The target was a cupin domain-containing protein from a TACK group archaeon: MWKIIRSRESNFESYGKGVAEIKRLMRQSSSEGRFEGLGLLKVPSNGIFPKHIHPEREEIYYVLSGSGILMIEDSEVNVSEGDAVYISGNVQHGLKNPSIKDLLVLYATAFK

The starting design was a 91-residue minibinder: MKVKEDEEAIFLEFYFEKKMSFDEIRKIDLKMYNEIGERLKELGQDKLFMQIIFFEDGEVIVEIEIPKKEDEEINKKYEKIIEEVVNKYLN

Predicted starting complex, target first:
Amino acid sequence: MWKIIRSRESNFESYGKGVAEIKRLMRQSSSEGRFEGLGLLKVPSNGIFPKHIHPEREEIYYVLSGSGILMIEDSEVNVSEGDAVYISGNVQHGLKNPSIKDLLVLYATAFK
Amino acid sequence: MKVKEDEEAIFLEFYFEKKMSFDEIRKIDLKMYNEIGERLKELGQDKLFMQIIFFEDGEVIVEIEIPKKEDEEINKKYEKIIEEVVNKYLN
């Protein structure tokens, strides 16, 4: 099976009690294998996407636009356009955007 | 518990006031995830996403997403199982 999902046919939706917006492109139903999802995450200026964990799920971020701070375990690390981040399952993580531009991140997830 | 759905998935959200630290929840989250997964697999559902989110105001949300099946009765059984297991571990 193969599938194309057109980003222009999808809309950003409120996510995390309104602290961020998400556009889900690939879903669990889109895959016959280990891929769980792929989409876009937008953290607005001065937004905080809170720390969270998800068991048995790996995640990659790729920063498409803007910059921000990755909160990962007890550390904070700057990220900017073009950076890629790998996050193992059960690693707590979140994002802060102290800048004036939206932080736009591609996320991809897979079940271990 | 709040139940939402879109065309492809069912979302269940469980709301708590923070009574447990992040470390305390981390000790039980894998056990809870595995128990839900085993019970759903027995009913033909092998895909399960779960995350636990810590908001600054002290609220904690357990969010669970599963793909919808065409049979609405099986979807309701999934919801009941998830509610039972989450309450077992967090209540």

At the site, the binder's third strand paired with the target's Lys51 and Ile53, while its first helix lay against the target's Ile53, Pro55, Glu56 and Gln92. Acidic binder residues met the target's Lys17 and Arg27. Every structure and outcome here came from computation, with no assay behind it.

## Mutant 1

The binder received proline in place of Arg26, methionine in place of Lys47 and valine in place of Leu48. Helical Arg26 had formed a salt bridge with the target's Glu73, and both loop residues had hydrogen-bonded to the target's Gln28. Together, the edits conserved predicted affinity. Those bonds vanished, but new contacts with the target's Ile53, His54 and Arg57 may have compensated. The starting design remained the incumbent, the best so far.

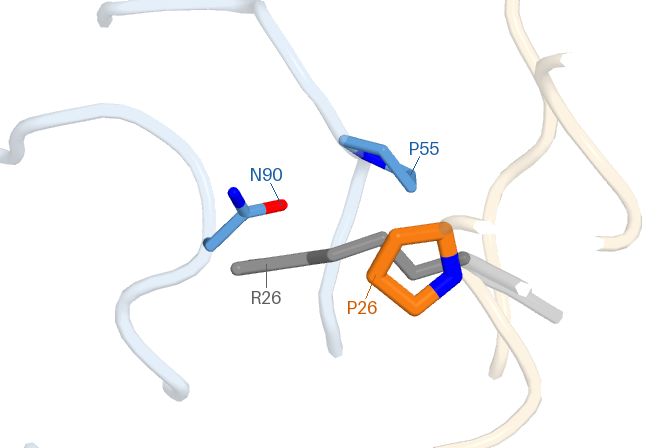
Proline in place of Arg26 near the target's Pro55 and Asn90, with the old side chain overlaid in gray, the new in orange and target residues in blue. Here and below, any dashes link polar atoms that lie close in one sampled model; the text counts only contacts that most of the models share.

## Mutant 2

The edit was lysine in place of Met50, a third-strand residue resting on the target's Pro55. Predicted binding remained comparable, and the incumbent stayed. Lysine formed a salt bridge with the target's Glu36, but the binder shifted and lost packing on the target's Pro50 and His52, perhaps cancelling the gain.

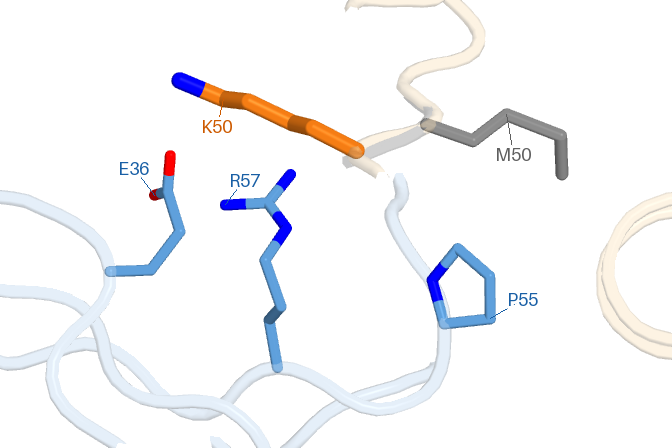
Lysine in place of Met50, with the target's Glu36, Pro55 and Arg57.

## Mutant 3

The first helix took tryptophan in place of Phe22, which had packed against the target's Ile53 and Gln92, and asparagine in place of Asp29, which had only grazed the target. This variant was a stronger predicted binder and became the incumbent. In a shifted pose, the larger ring spanned the target's Lys51, His52 and Ile53 and hydrogen-bonded to Gln92. Asparagine lay along the target's Ile53 to Pro55 and bonded to Asn90. Either edit could have helped.

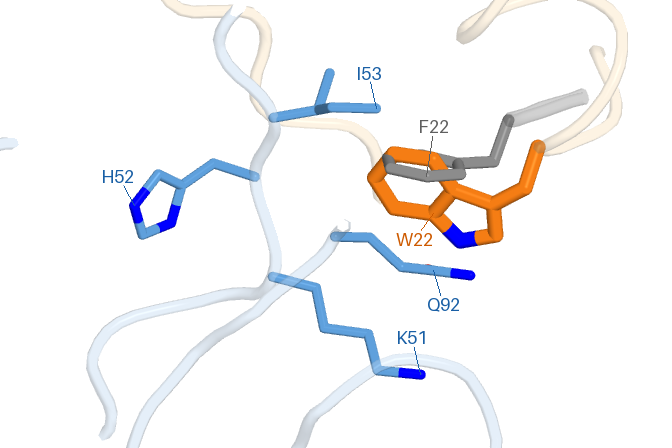
Tryptophan in place of Phe22, with the target's Lys51, His52, Ile53 and Gln92.

## Mutant 4

The fourth strand took leucine in place of Pro67, which had brushed the target's Gln28. The edit compromised predicted affinity and was dropped. Leucine packed against the target's Gln28 and Ser29, but the binder's Glu8, Trp22 and Leu48 each lost packing, suggesting that the added bulk disturbed the wider fit.

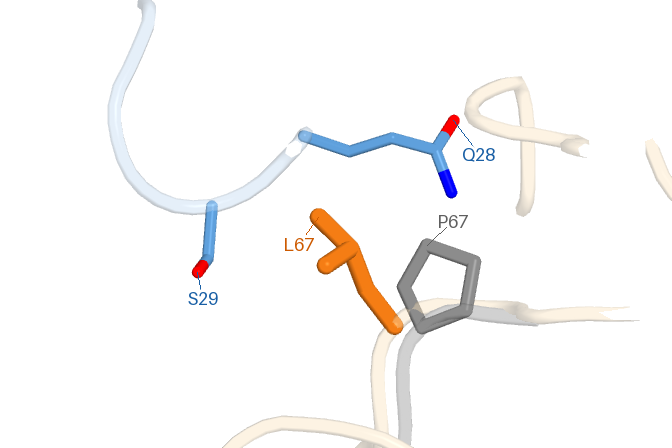
Leucine in place of Pro67, with the target's Gln28 and Ser29.

## Mutant 5

The edits were alanine in place of Glu8, lysine in place of Arg26 and isoleucine in place of Leu48. The old residues had engaged the target's Arg27 and Ser29, Glu73, and Gln28 and Phe111, respectively. Predicted binding deteriorated, so the incumbent stayed. Lysine preserved arginine's contacts, making the likelier causes alanine's lost polar bonds, isoleucine's missing contact with the target's Phe111, or a broken backbone bond between the strands.

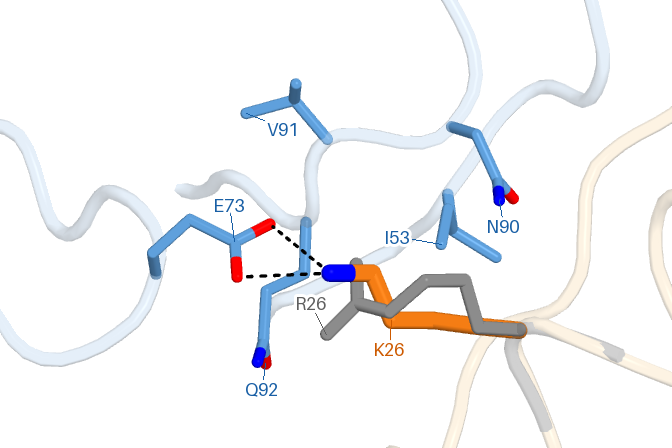
Lysine in place of Arg26, with the target's Ile53, Glu73 and Asn90.

## Mutant 6

This mutant carried leucine in place of Asn29, threonine in place of Leu30 and valine in place of Ile52. The two helix residues had contacted the target's Pro55 and Asn90, and the strand residue its His52. The variant was a weaker predicted binder and was discarded. Leucine could not hydrogen-bond to the target's Asn90, and in the shifted pose the binder's Trp22 lost its bond to the target's Gln92. A loosened helix was a plausible cause.

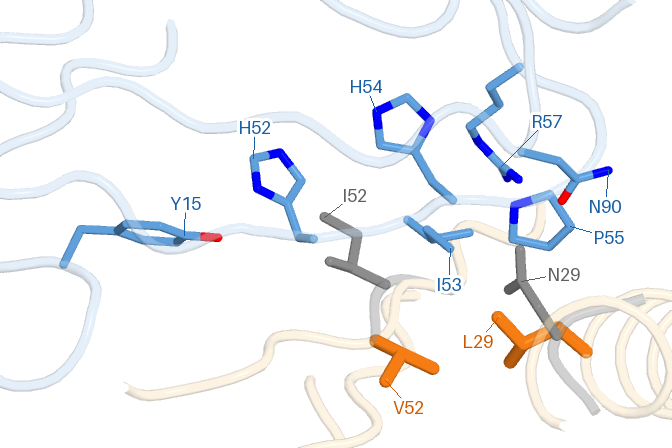
Leucine in place of Asn29 and valine in place of Ile52, with the target's His52 to Pro55 and Asn90.

## Mutant 7

The edit was aspartate in place of Glu8, a loop residue bonded to the target's Arg27 and Ser29. Predicted affinity was conserved, and the incumbent stayed. The shorter acid kept only the serine contact, suggesting that this particular salt bridge was dispensable.

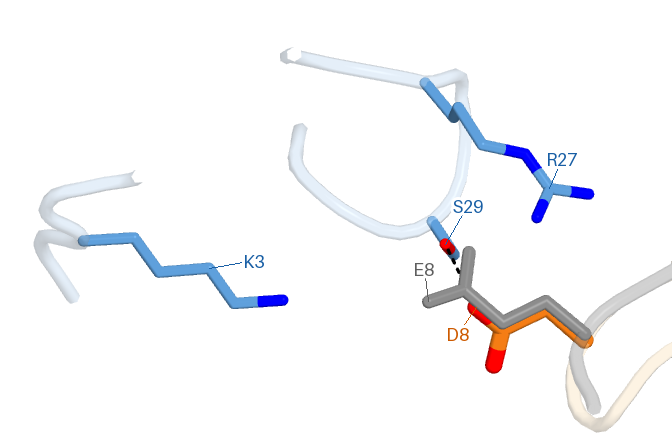
Aspartate in place of Glu8, with the target's Arg27 and Ser29.

## Mutant 8

The binder took lysine in place of Glu8, serine in place of Arg26 and isoleucine in place of Gln51. The first two had paired with the target's Arg27 and Glu73, and the third had rested on its Pro55. Predicted binding deteriorated sharply, and the mutant was discarded. Both salt bridges disappeared, and isoleucine made little contact. A positive charge near the target's Arg27 may have added repulsion, though no edit was isolated.

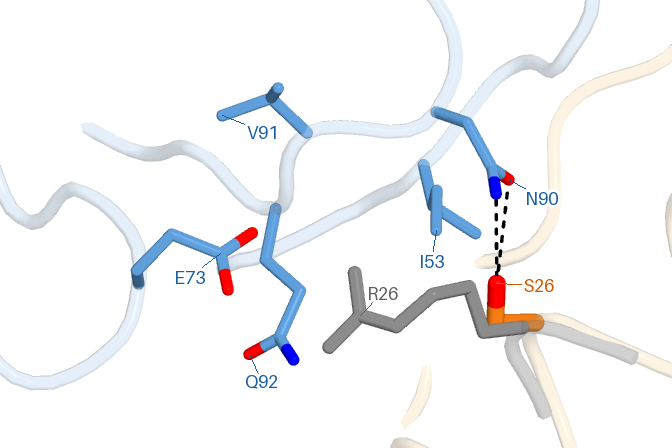
Serine in place of Arg26, with the target's Ile53, Glu73 and Asn90.

## Mutant 9

Lysine in place of Met50 was tried on the current incumbent, where methionine only skimmed the target's Glu36 and Arg57. This variant was a stronger predicted binder and was carried forward. Lysine packed against the target's Arg57 and Phe111 and bridged to Glu36, which no longer faced the like charge of the binder's Glu65. The contrast with mutant 2 suggested that the benefit depended on the pose adopted in mutant 3.

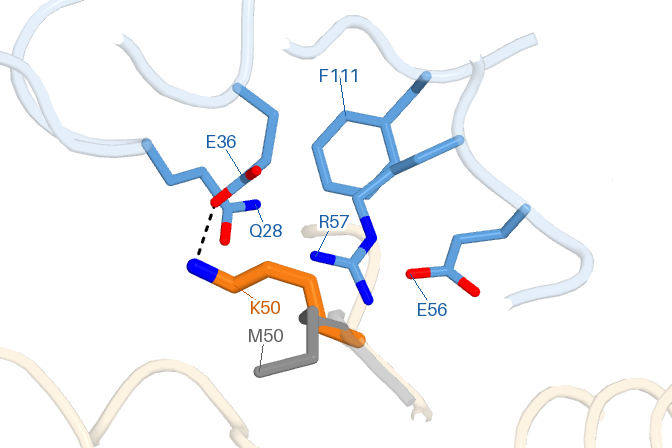
Lysine in place of Met50, with the target's Glu36, Arg57 and Phe111.

## Mutant 10

The edit was lysine in place of Arg26, which now touched the target's Ile53 and Asn90 but no longer paired with Glu73. Predicted affinity improved, giving a new incumbent. Lysine kept the Ile53 packing and the backbone bond to Asn90 while restoring the salt bridge, the probable source of the gain.

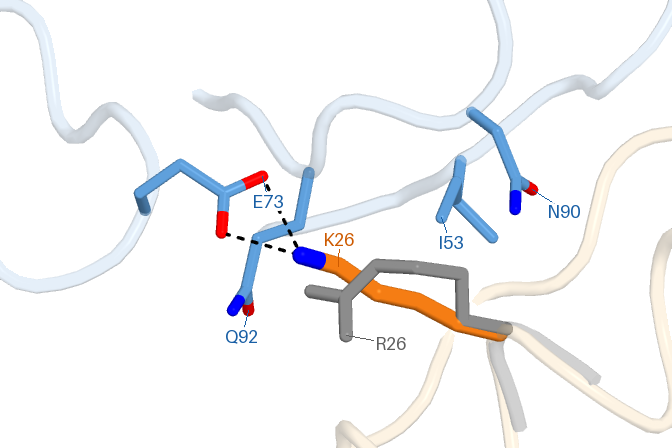
Lysine in place of Arg26, with the target's Ile53, Glu73 and Asn90.

## Mutant 11

The edits were valine in place of Trp22, arginine in place of Leu48 and proline in place of Lys50. The old residues had engaged the target's Lys51 to Ile53 and Gln92, Gln28 and Phe111, and Glu36, respectively. Predicted binding deteriorated, and the incumbent stayed. Valine hardly reached the target, and arginine kept only the backbone bond to the target's Gln28. Proline lost the salt bridge and may have distorted the strand, since the binder's Gln51 lost its backbone bonds.

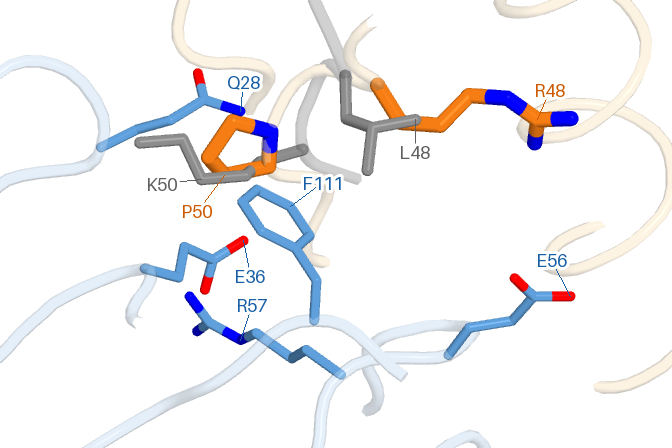
Proline in place of Lys50 and arginine in place of Leu48, with the target's Gln28, Glu36 and Phe111.

## Mutant 12

The sole edit was valine in place of Trp22, whose ring had covered the target's Lys51 to Ile53 and bonded to Gln92. The variant was a weaker predicted binder and was dropped. Only a faint contact with the target's Gln92 survived, so valine was probably too small for this patch.

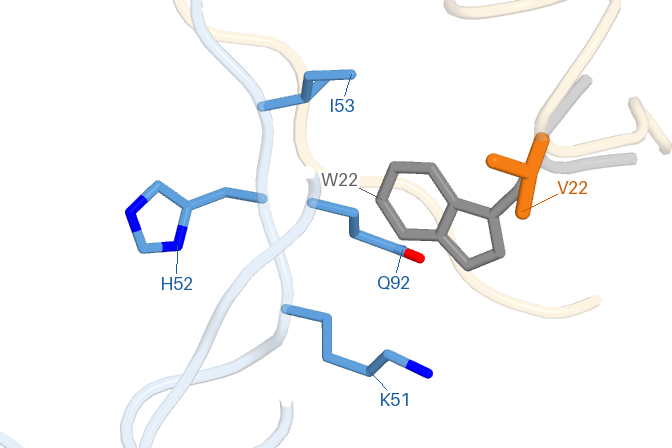
Valine in place of Trp22, with the target's Lys51, His52, Ile53 and Gln92.

## Mutant 13

The binder took valine in place of Leu12, valine in place of Leu30 and arginine in place of Leu48. Leu12 had made no lasting contact, Leu30 had touched the target's Asn90, and Leu48 its Gln28 and Phe111. Predicted affinity improved, and the mutant became the incumbent. The valines contacted little, whereas arginine kept leucine's contacts and reached the backbone of the target's Lys112. That bond may have helped, but the edits were not separated.

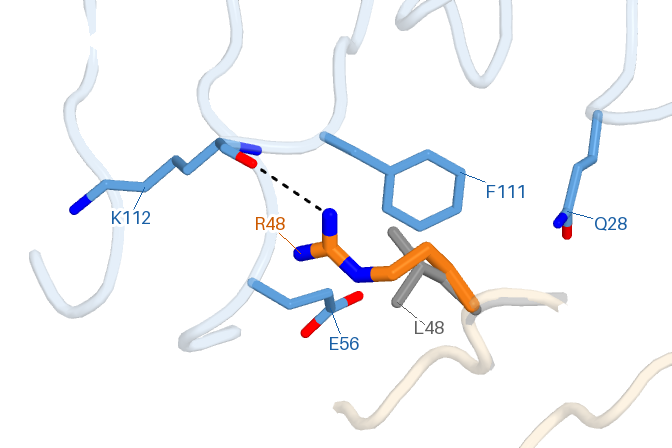
Arginine in place of Leu48, with the target's Gln28, Phe111 and Lys112.

## Mutant 14

The first helix took arginine in place of Tyr33, which had lain against the target's Pro55 and Glu56. Predicted binding deteriorated, so tyrosine stayed. Arginine kept both contacts and added a salt bridge to Glu56, although the binder's Lys50 lost touch with that residue. The contacts did not readily explain the decline.

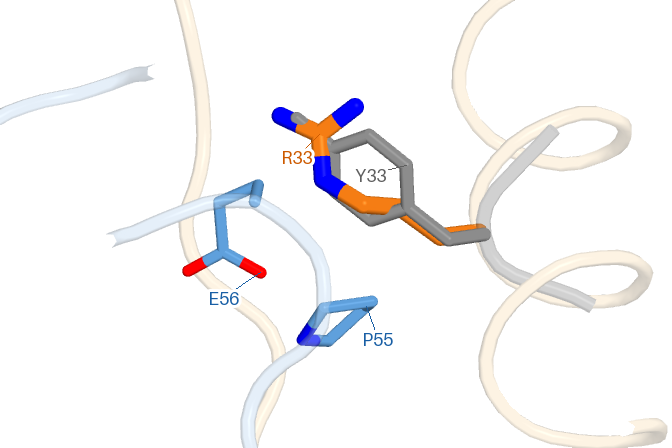
Arginine in place of Tyr33, with the target's Pro55 and Glu56.

## Mutant 15

The second strand took tyrosine in place of Phe11, which had grazed the target's Arg27. The variant was predicted to bind much like the incumbent and was not kept. Its new hydrogen bond to that arginine perhaps added little because binder acids already engaged it.

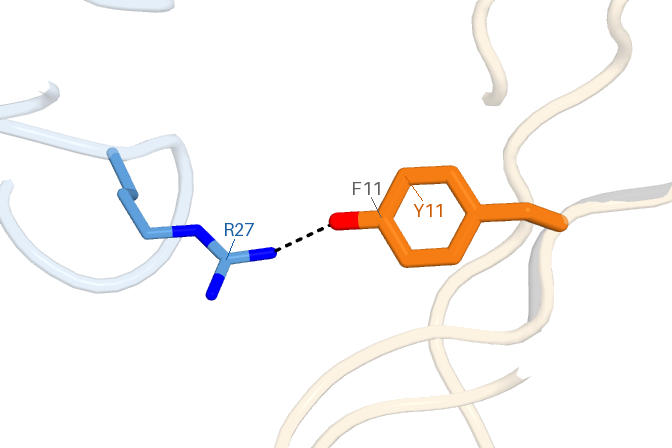
Tyrosine in place of Phe11, with the target's Arg27.

## Mutant 16

The edit was tyrosine in place of Lys50, which had bridged to the target's Glu36 and packed against Glu56, Arg57 and Phe111. Predicted affinity was compromised, so lysine stayed. Tyrosine hydrogen-bonded to the target's Tyr15 and Arg57, apparently too little to replace the salt bridge and the lost backbone bonds of the binder's Gln51.

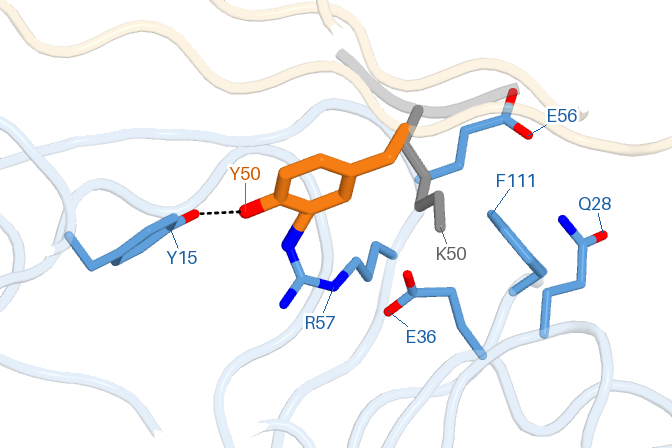
Tyrosine in place of Lys50, with the target's Tyr15, Glu36 and Arg57.

## Mutant 17

The binder's strands took isoleucine in place of Lys50, methionine in place of Ile53 and aspartate in place of Glu65. These had held the target's Glu36, Ile53 backbone and Arg27, respectively. Predicted binding deteriorated steeply, and the incumbent stayed. Isoleucine and aspartate made no lasting contact, and methionine packed against the target's Tyr15, His52 and His54 without the backbone pairing. Losing these anchors together probably explained the large drop.

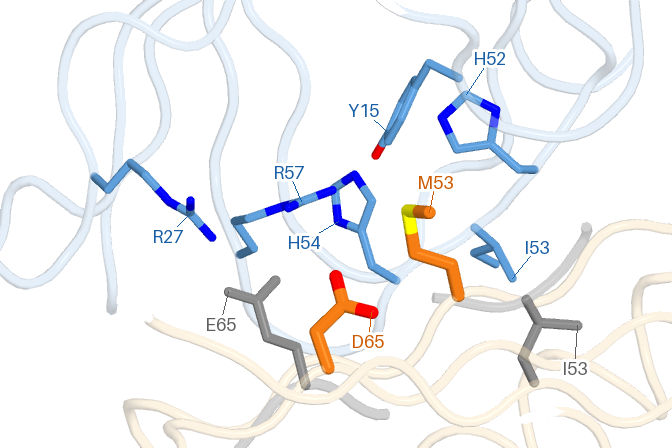
Methionine in place of Ile53 and aspartate in place of Glu65, with the target's Tyr15, Arg27, His52 and His54.

## Mutant 18

The edit was aspartate in place of Asn29, which had touched the target's Pro55 and bonded to Asn90. The variant was no different from the incumbent in predicted binding and was not kept. Aspartate made both contacts too, hinting that tryptophan had supplied most of mutant 3's gain.

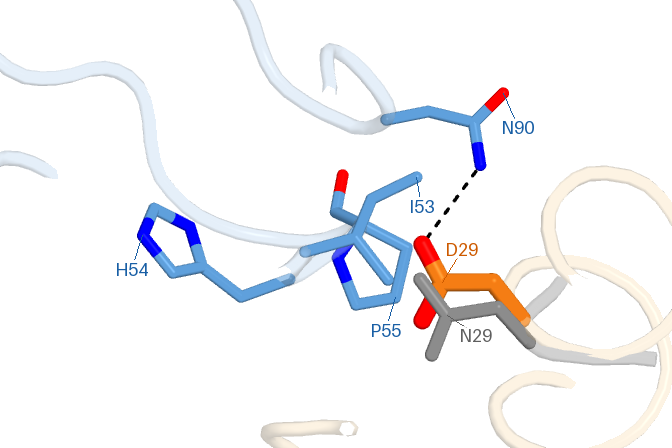
Aspartate in place of Asn29, with the target's Ile53, His54, Pro55 and Asn90.

## The final design

The best design was mutant 13, with a confidently modelled interface and far better predicted binding than the start: MKVKEDEEAIFVEFYFEKKMSWDEIKKINVKMYNEIGERLKELGQDKRFKQIIFFEDGEVIVEIEIPKKEDEEINKKYEKIIEEVVNKYLN

Its changed residues were Val12, Trp22, Lys26, Asn29, Val30, Arg48 and Lys50.

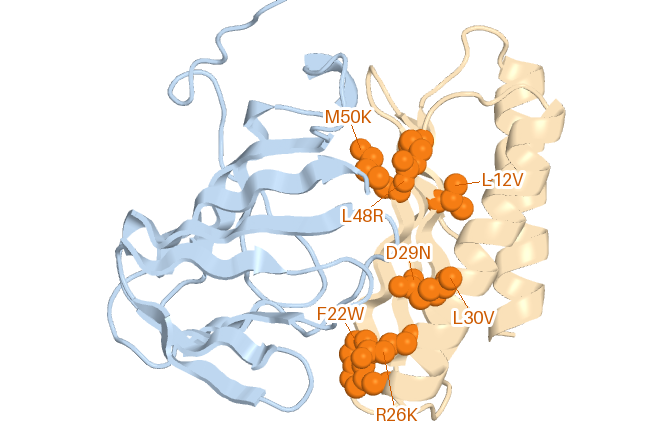
The final complex, with the target in pale blue, the binder in pale orange and changed side chains as orange spheres.

The predictions favored a large aromatic at binder position 22, covering the target's Lys51 to Ile53, and lysines at 26 and 50, facing the target's Glu73 and Glu36. Position 29 accepted asparagine or aspartate, and 33 preferred tyrosine to arginine. Arginine at 48 and backbone bonds from the binder's Gln51 and Ile53 accompanied the best design, as did acids facing the target's Lys17 and Arg27.

The predictions disfavored valine at 22, tyrosine at 50, leucine at 67, and combinations that removed several salt bridges. They gave no reward for a new polar bond alone when it duplicated or displaced existing contacts.